Antibody variants against a Sphingobacterium HPt domain-containing protein

The starting design is an antibody Fv that sits across a helical face of its target, an HPt domain-containing protein from Sphingobacterium. All structures and binding outcomes here are predictions from a modelled interface, not measurements.

Target sequence: MFNNQDMIKEFIALYRTQTPIDFKKIEIAVIEQQFQKICDAAHHIKPTMEYIGASHIKDALQEMEMLAQENKEFSIIQNEFETLKSHFTELFMELEQYETSL

Starting design: VH: QVQLVQSGAEVKKPGASVKVSCKASGYTSTKFLINWMRQAPGQGLEWMGWIFSVIDSTTYADKFQGRVTFTLDTSISTAYMELSRLRSDDTAVYYCARYTSKLSGFDYWGQGTLVTVSS VL: DVVMTQSPLSLPVTLGQPASISCRSSQSLLYSDGNNRLHWYLQKPGQSPQLLIYLASNRASGVPDRFSGSGSGTDFTLKISRVEAEDVGVYYCMQFNWSLATFGQGTKLEIK

Predicted complex (target, then binder):
């Protein structure tokens, strides 16, 4: 619960620096077609998305994790990754808008 | 103010590649999502995809997948679009545009770059 | 995936008269946040496109109030209450869902 403007700014700054790094790990794992790396990377970022209430991103990460655990075709995993990428891009653009308004 | 300035017109032969630049001023490129569009002579607008520097990632329209590459040089706030294996129906004006969440749309467009592919 | 269809494709109008352009989407553009993610652009002769209307009905900054947008779901309309000479150009509707942007074919508005 971020009710203090200084805490909100600090959270956004941390989120801006770390979450792109975490997203890139998922992307690289998908490009390299490494099931276990996909599982691990998706699992890692999921709690952060829950914390900020981004349930649709958390659900997409959970789907990515499950598809990789089941060794599904990479075309299916790639499609889910495109969905995830779209969600993260929208989130980052919304955070930039919110930060500018503070 | 935000301004997008594109590289000049290009004439290419079929089979070649072209690389169009789009230099942003007024804001850092890390805060922009750059979209690429094209417009064949006398035709409508066609979206090619986007690049977003914050996540260092791209999305390409299906039609261009495998032929187009978007890159970004954040040190000079410049985005690039490279289209390979050119053919005559790639003759078009190519545009870059910035997305903004406030408008949910493309608010600033480059001036366009005419690419002519002559047989 | 998403097809955007404009009508008419050619629109000759007498100065001072109203004009209306229709845009239809093959899928609903109404999202759970209550917004229709449909936008209108004007490309004046020799210029880059410029945003006129965003989210179906909101005028972009600097757009005269003679322009209005309406519609929801799959059917949208751009209206010009009194066409002026500076309104000449090609009008495009567009949807953007982060995976795909789709433009209508364009409506060329000309003064008779």
């Amino acid at each position: 619960m971020f009710n203090n403007q200084d805490m909100i700014k600090e959270f956004i700054a941390l989120y801006r620096t770390q979450t792109p790094i975490d997203f890139k790990k998922i992307e690289i794992a998908v490009i390299e077609q490494q099931f276990q790396k996909i599982c691990d990377a998706a699992h890692h970022i999921k709690p952060t998305m829950e914390y900020i209430g981004a349930s649709h991103i958390k659900d997409a990460l959970q789907e990515m994790e499950m598809l990789a655990q089941e060794n599904k075709e990479f075309s299916i995993i790639q499609n889910e990754f495109e969905t995830l990428k779209s969600h993260f891009t929208e989130l980052f653009m919304e955070l930039e808008q919110y930060e500018t308004s503070l | 103010q935000v301004q997008l300035v594109q590289s000049g017109a290009e004439v290419k032969k079929p089979g070649a590649s072209v690389k169009v630049s789009c230099k942003a001023s007024g804001y850092t490129s890390t805060k922009f999502l750059i979209n690429w569009m094209r417009q064949a002579p006398g035709q409508g607008l066609e979206w090619m995809g986007w690049i977003f520097s914050v996540i260092d990632s791209t999305t390409y329209a299906d039609k261009f997948q495998g032929r187009v590459t978007f890159t970004l040089d954040t040190s000079i706030s410049t985005a690039y679009m490279e289209l390979s294996r050119l053919r005559s129906d790639d003759t078009a004006v190519y545009y870059c545009a910035r997305y903004t969440s406030k408008l949910s749309g493309f608010d600033y467009w480059g001036q366009g770059t005419l690419v002519t592919v002559s047989s | 995936d998403v097809v955007m269809t404009q009508s008419p494709l050619s629109l000759p109008v007498t100065l001072g008269q109203p004009a209306s352009i229709s845009c239809r989407s093959s899928q609903s553009l109404l999202y759970s946040d209550g917004n229709n993610r449909l936008h209108w652009y004007l490309q004046k002769p020799g210029q880059s496109p410029q945003l006129l209307i965003y989210l179906a009905s909101n005028r972009a900054s600097g757009v005269p109030d003679r322009f209005s947008g309406s519609g929801s779901g799959t059917d949208f309309t751009l209206k010009i209450s009194r066409v002026e000479a500076e309104d000449v150009g090609v009008y495009y509707c567009m949807q953007f869902n982060w995976s795909l942007a789709t433009f209508g074919q364009g409506t060329k508005l000309e003064i008779k």

Antibody residues carry the prefix H: (heavy chain) or L: (light chain), and target residues carry none. Numbering is sequential along each chain.

H:Leu33, H:Trp50, H:Phe52, H:Tyr99 and L:Trp98 gather around a target patch formed by Thr89, Phe92 and Met93. The second heavy-chain loop, CDR-H2, also reaches Phe23, Lys24 and Glu27. Salt bridges join H:Asp56 to Lys24 and L:Arg37 to Glu90. Each variant is compared with the parent sequence, meaning the best design up to that point.

1. H:p.Trp50Thr shrinks a CDR-H2 residue whose indole lies against Lys85 and Thr89. The mutation is predicted to be harmful, and tryptophan stays. The variant cannot be placed reliably on the target, so its contacts are unknown. Threonine is probably too short to cover the surface that the broad ring spans.

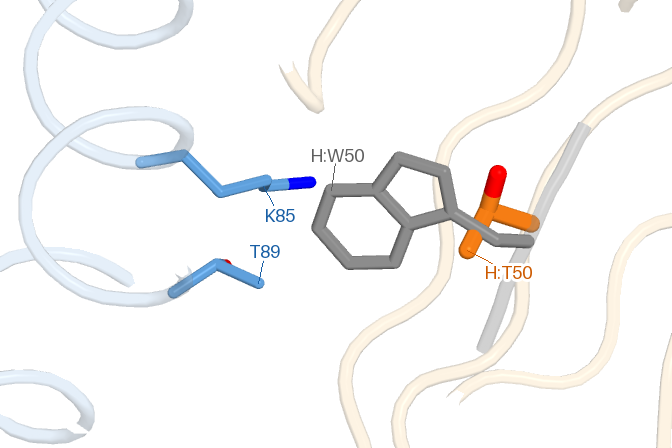
H:p.Trp50Thr is shown beside Lys85 and Thr89, with the old side chain gray, the new one orange and target residues blue. The close-ups each come from a single predicted structure, whose polar contacts are dashed; only those that persist from model to model count as bonds in the text.

2. H:p.Thr58Asp adds negative charge at a CDR-H2 position that makes a backbone hydrogen bond with Lys85. It is predicted to be tolerated, with no clear gain, and is not carried forward. Aspartate keeps the same bond but forms no salt bridge with the lysine. A main-chain contact plausibly depends little on the attached side chain.

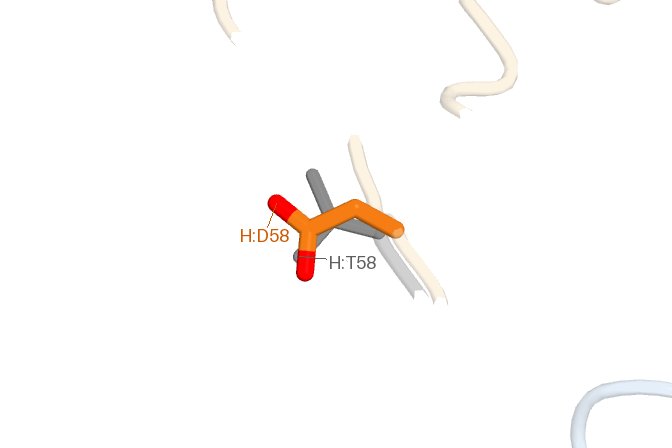
H:p.Thr58Asp is shown with no target residue near enough to draw.

3. H:p.Val54Met lengthens a CDR-H2 side chain that touches Phe92. This variant is predicted to be harmless, and the parent sequence stands. Methionine reaches Arg16 as well as Phe92, but H:Trp50 leaves Lys85, and the hydrogen bonds from H:Asp56 to Lys24 and H:Ser57 to Glu27 disappear. The added packing may be offset by these losses along the loop.

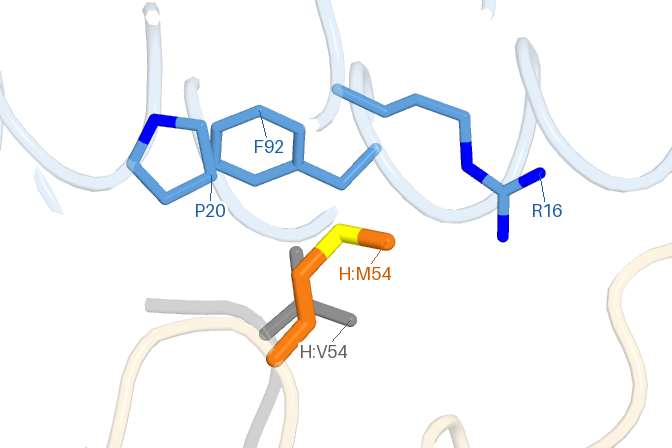
H:p.Val54Met is shown with Arg16, Pro20 and Phe92.

4. In CDR-L3, L:p.Ser99His replaces a serine that hydrogen-bonds to Ser86. The change is predicted to be damaging and is set aside. Modelling gives no dependable arrangement for the complex. One possible reason is that an imidazole ring needs more room beside the helix than a small hydroxyl group does.

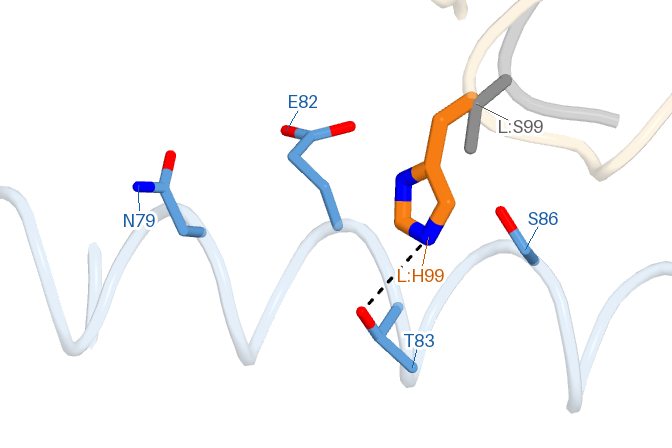
L:p.Ser99His is shown with Asn79, Glu82, Thr83 and Ser86.

5. H:p.Tyr99Leu exchanges a CDR-H3 aromatic ring, which rests against Met93, for a branched aliphatic group. Leucine is predicted to be harmful, so tyrosine remains. The variant's position on the target is uncertain. Aromatic rings often associate favorably with methionine sulfur, and hydrophobicity alone may not replace that interaction or the ring's reach.

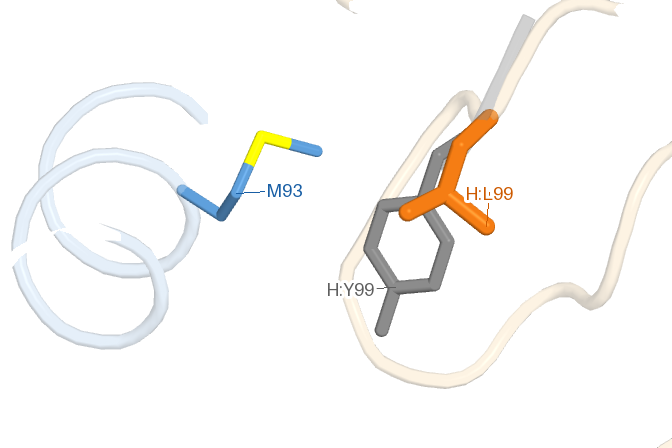
H:p.Tyr99Leu is shown next to Met93.

6. H:p.Lys31Asn removes a positive charge in CDR-H1 that lies close to the likewise positive Arg16. The mutation is predicted to be tolerated but is not adopted. Asparagine touches Glu96 and hydrogen-bonds to it. Although relieving repulsion looks attractive, polar interactions at this edge may count for little, perhaps because water competes for them.

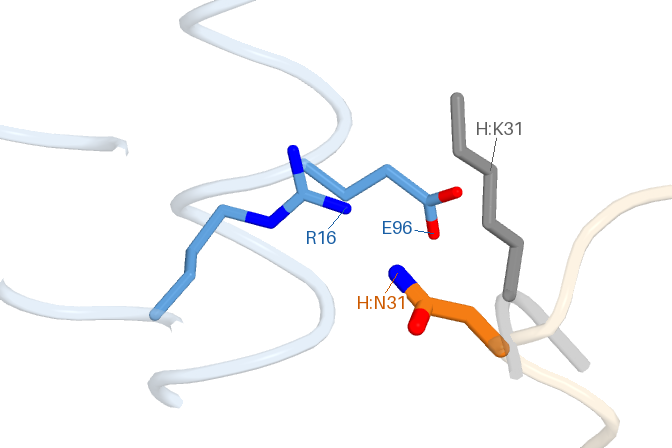
H:p.Lys31Asn is shown with Arg16 and Glu96.

7. L:p.Trp98Phe reduces the size of a CDR-L3 aromatic residue that spans Ser86, Thr89, Glu90 and Met93. It is predicted to be advantageous and becomes part of the parent sequence. Phenylalanine retains Ser86, Thr89 and Glu90, although Met93 drops out of contact in this model. The smaller ring may sit more comfortably against the helix, but the contacts alone do not explain the gain.

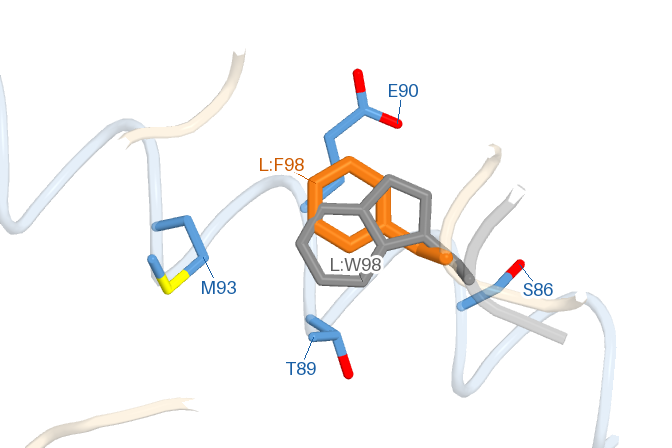
L:p.Trp98Phe is shown with Ser86, Thr89, Glu90 and Met93.

8. H:p.Phe52Met puts a flexible chain in place of the CDR-H2 ring lying among Thr89, Phe92 and Met93. The variant is predicted to be damaging and is dropped. Methionine touches the same residues, yet H:Trp50 loses Lys85, and the hydrogen bonds from H:Asp56 to Lys24 and H:Ser57 to Glu27 are absent. Similar losses are tolerated in variant 3, so the rigid ring's own fit probably matters too.

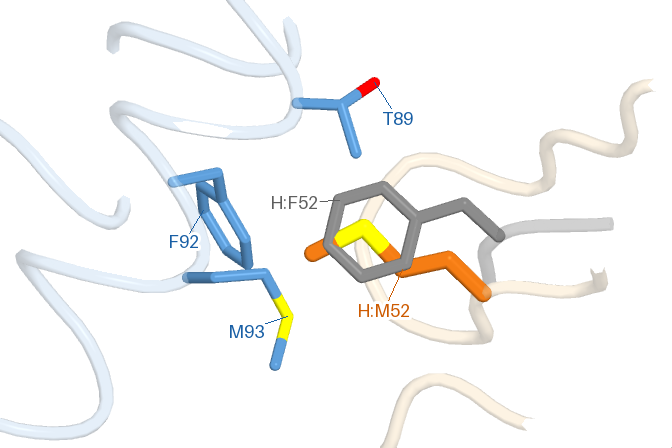
H:p.Phe52Met is shown with Thr89, Phe92 and Met93.

9. H:p.Thr100Trp greatly enlarges a CDR-H3 residue that only grazes Met93. It is predicted to be harmless, leaving the parent sequence as it is. Tryptophan finds no lasting contact with the target, and the backbone hydrogen bond between H:Lys102 and Gln97 is lost. The extra bulk apparently lies where it adds no useful packing.

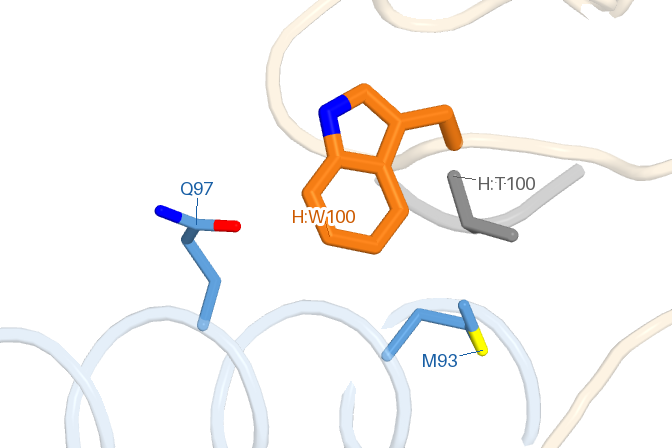
H:p.Thr100Trp is shown with Met93 and Gln97.

10. In CDR-H1, H:p.Leu33Asn swaps a leucine resting on Thr89 for a polar residue of similar size. This mutation is predicted to be severely harmful, and leucine is retained. No trustworthy model of the bound variant emerges. A likely explanation is that an amide in this nonpolar cluster must shed water without finding compensating hydrogen bonds.

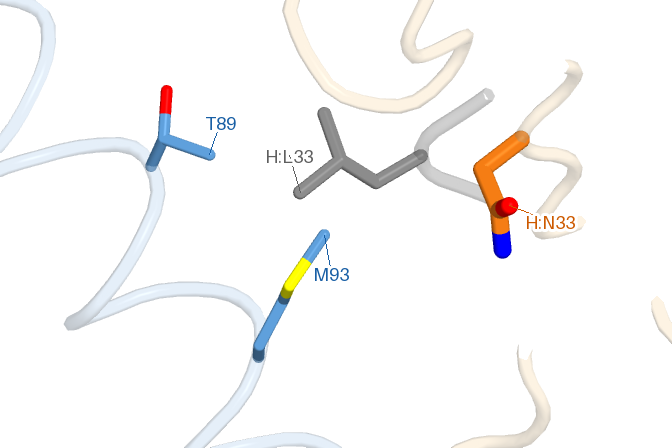
H:p.Leu33Asn is shown with Thr89 and Met93.

11. H:p.Lys102Asp reverses a charge in CDR-H3. In the current parent sequence, the lysine lies against Glu94, forms a salt bridge with it and makes a backbone hydrogen bond with Gln97. The reversal is predicted to be tolerated, though it is not kept. Aspartate merely brushes Gln97, which suggests that the lysine's interactions contribute little overall.

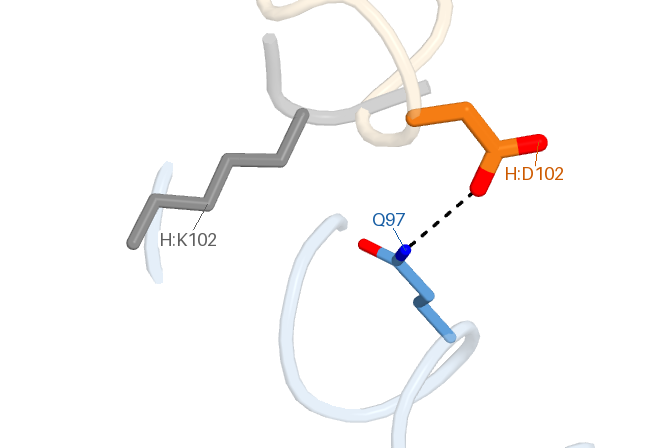
H:p.Lys102Asp is shown near Gln97, with the old binder laid onto the new pose.

12. L:p.Phe98Gly removes the side chain that covers Ser86, Thr89 and Glu90. Glycine is predicted to be strongly damaging, so phenylalanine stays. The antibody has no well-defined placement on the target. Loss of the ring probably leaves a gap in the interface, and glycine may also loosen CDR-L3.

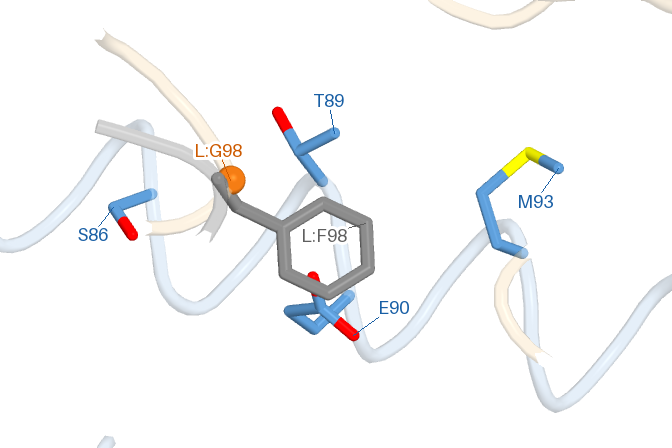
L:p.Phe98Gly is shown with Ser86, Thr89, Glu90 and Met93.

13. H:p.Phe32Asp places a carboxylate at a CDR-H1 position whose phenylalanine has no persistent target contact. The mutation is predicted to be helpful and joins L:p.Trp98Phe in the parent sequence. Aspartate also makes no lasting contact, but H:Ser57 gains a hydrogen bond to Lys85 and L:Arg37 a salt bridge to Glu94. The benefit seems indirect, perhaps arising from a shift in how the loops sit.

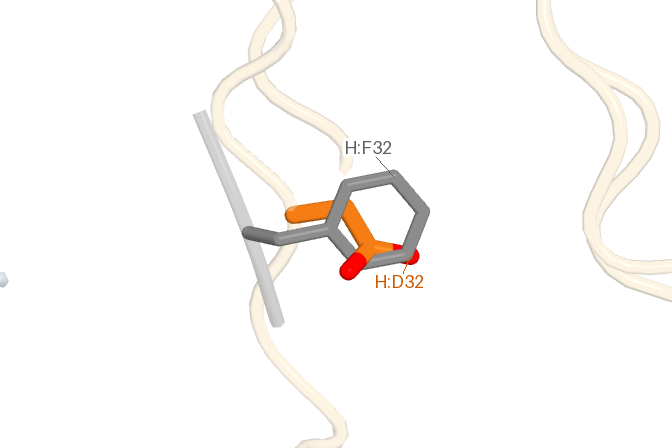
H:p.Phe32Asp is shown with no target residue within drawing distance.

14. L:p.Phe98Ile substitutes a branched side chain for the ring, which now touches Met93 as well as Ser86, Thr89 and Glu90. It is predicted to be very harmful and is discarded. Isoleucine reaches only Ser86 and Thr89. Elsewhere, H:Trp50 parts from Lys85, H:Ser57 loses its bond to Glu27, and H:Lys31 is no longer near Arg16. Together with the tryptophan and glycine results, this suggests a need for a flat ring of moderate size.

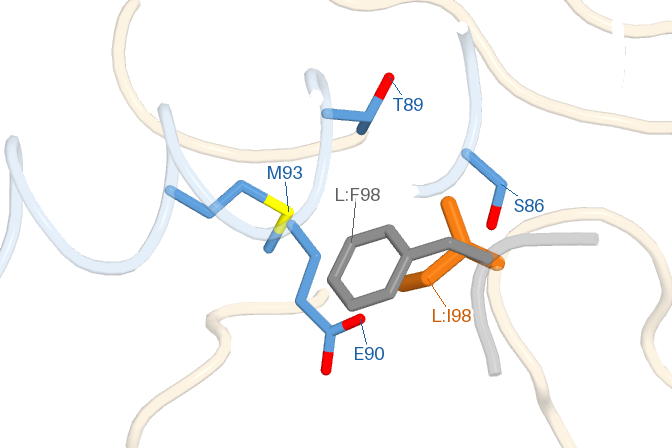
L:p.Phe98Ile is shown with Ser86, Thr89, Glu90 and Met93.

15. H:p.Phe52Ser puts a small polar residue where phenylalanine meets Thr89, Phe92 and Met93. Serine is predicted to be damaging, and the parent sequence is unchanged. It has no stable hold on the target, and Lys24 trades a backbone hydrogen bond with H:Ile55 for a salt bridge with H:Asp56. Since methionine also falls short here, the patch appears to prefer an aromatic partner.

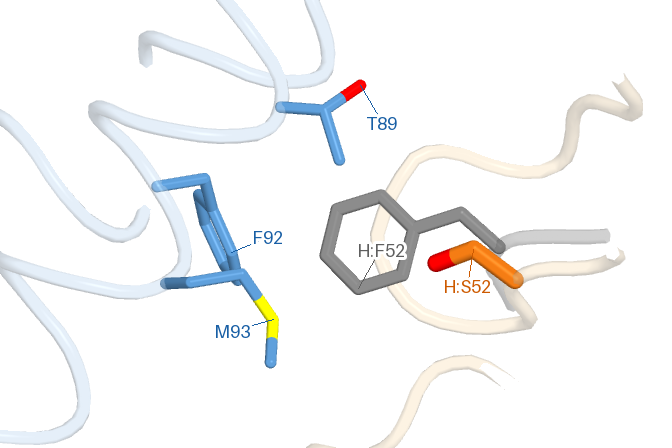
H:p.Phe52Ser is shown with Thr89, Phe92 and Met93.

16. H:p.Thr58Ala trims the CDR-H2 residue linked to Lys85 by a backbone hydrogen bond. Alanine is predicted to be advantageous and enters the parent sequence. The bond persists, as it does with aspartate, so the contacts do not account for the improvement. A smaller, nonpolar side chain may simply let the loop settle more easily.

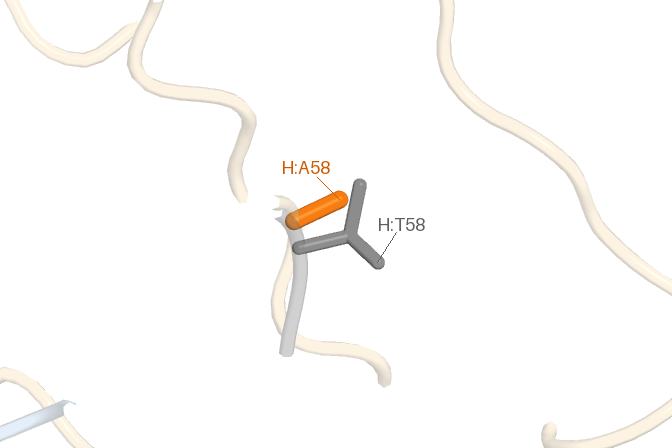
H:p.Thr58Ala is shown with no target residue close enough to include.

17. H:p.Lys31Ser shortens the CDR-H1 lysine, which remains near Arg16 and now also forms a salt bridge with Glu96. The mutation is predicted to be harmless, and lysine is kept. Serine hydrogen-bonds to Glu96, much as asparagine does. Removing the charge gives up both an attraction and a repulsion, which may roughly cancel.

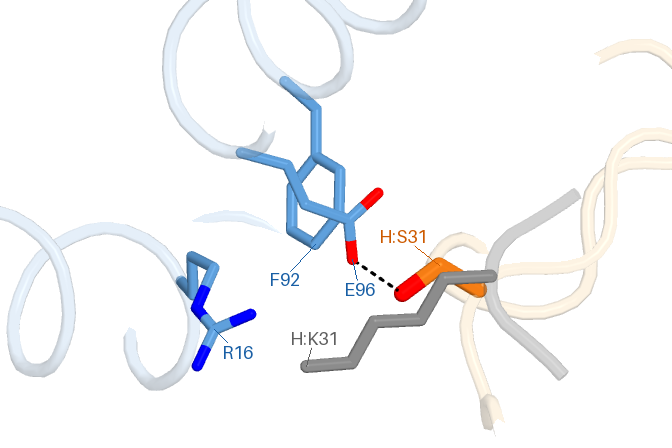
H:p.Lys31Ser is shown with Arg16, Phe92 and Glu96.

The best design overall is variant 16, which carries H:p.Phe32Asp/H:p.Thr58Ala/L:p.Trp98Phe. It is predicted to bind far better than the starting design, and its interface is modelled with moderate confidence.

Final design: VH: QVQLVQSGAEVKKPGASVKVSCKASGYTSTKDLINWMRQAPGQGLEWMGWIFSVIDSATYADKFQGRVTFTLDTSISTAYMELSRLRSDDTAVYYCARYTSKLSGFDYWGQGTLVTVSS VL: DVVMTQSPLSLPVTLGQPASISCRSSQSLLYSDGNNRLHWYLQKPGQSPQLLIYLASNRASGVPDRFSGSGSGTDFTLKISRVEAEDVGVYYCMQFNFSLATFGQGTKLEIK

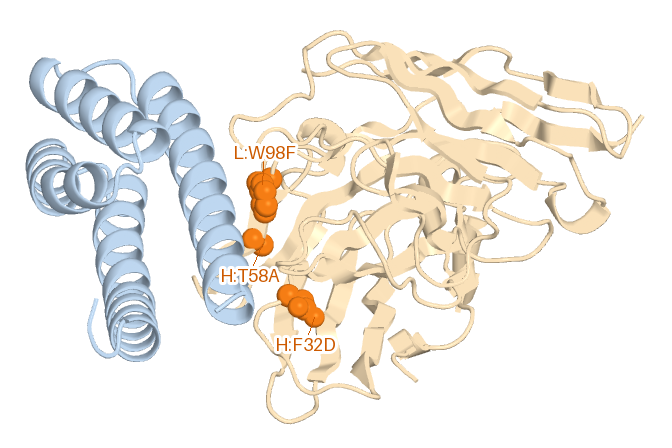
The final complex is shown with the target pale blue, the binder pale orange and the side chains that differ from the start as orange spheres.

For this target, the predictions favor a closely fitted nonpolar cluster over Thr89, Phe92 and Met93. Phenylalanine is the best of the residues tried at H:52 and L:98, supported by leucine at H:33 and tryptophan at H:50. Tyrosine at H:99 and serine at L:99 also fare better than their replacements, although neither keeps a clear target contact in the final model.

Around this cluster, the favored design pairs H:Asp56 with Lys24, H:Ser57 with Glu27 and Lys85, and L:Arg37 with Glu90 and Glu94, though no variant tests these residues directly. Alanine is preferred at H:58 and aspartate at H:32, apparently for indirect reasons. H:31, H:54, H:100 and H:102 accept the substitutions tried without clear benefit. The predictions argue against replacing the central aromatic rings with small or aliphatic side chains and against a bulky histidine at L:99, and most strongly against a polar amide at H:33 or loss of the ring at L:98.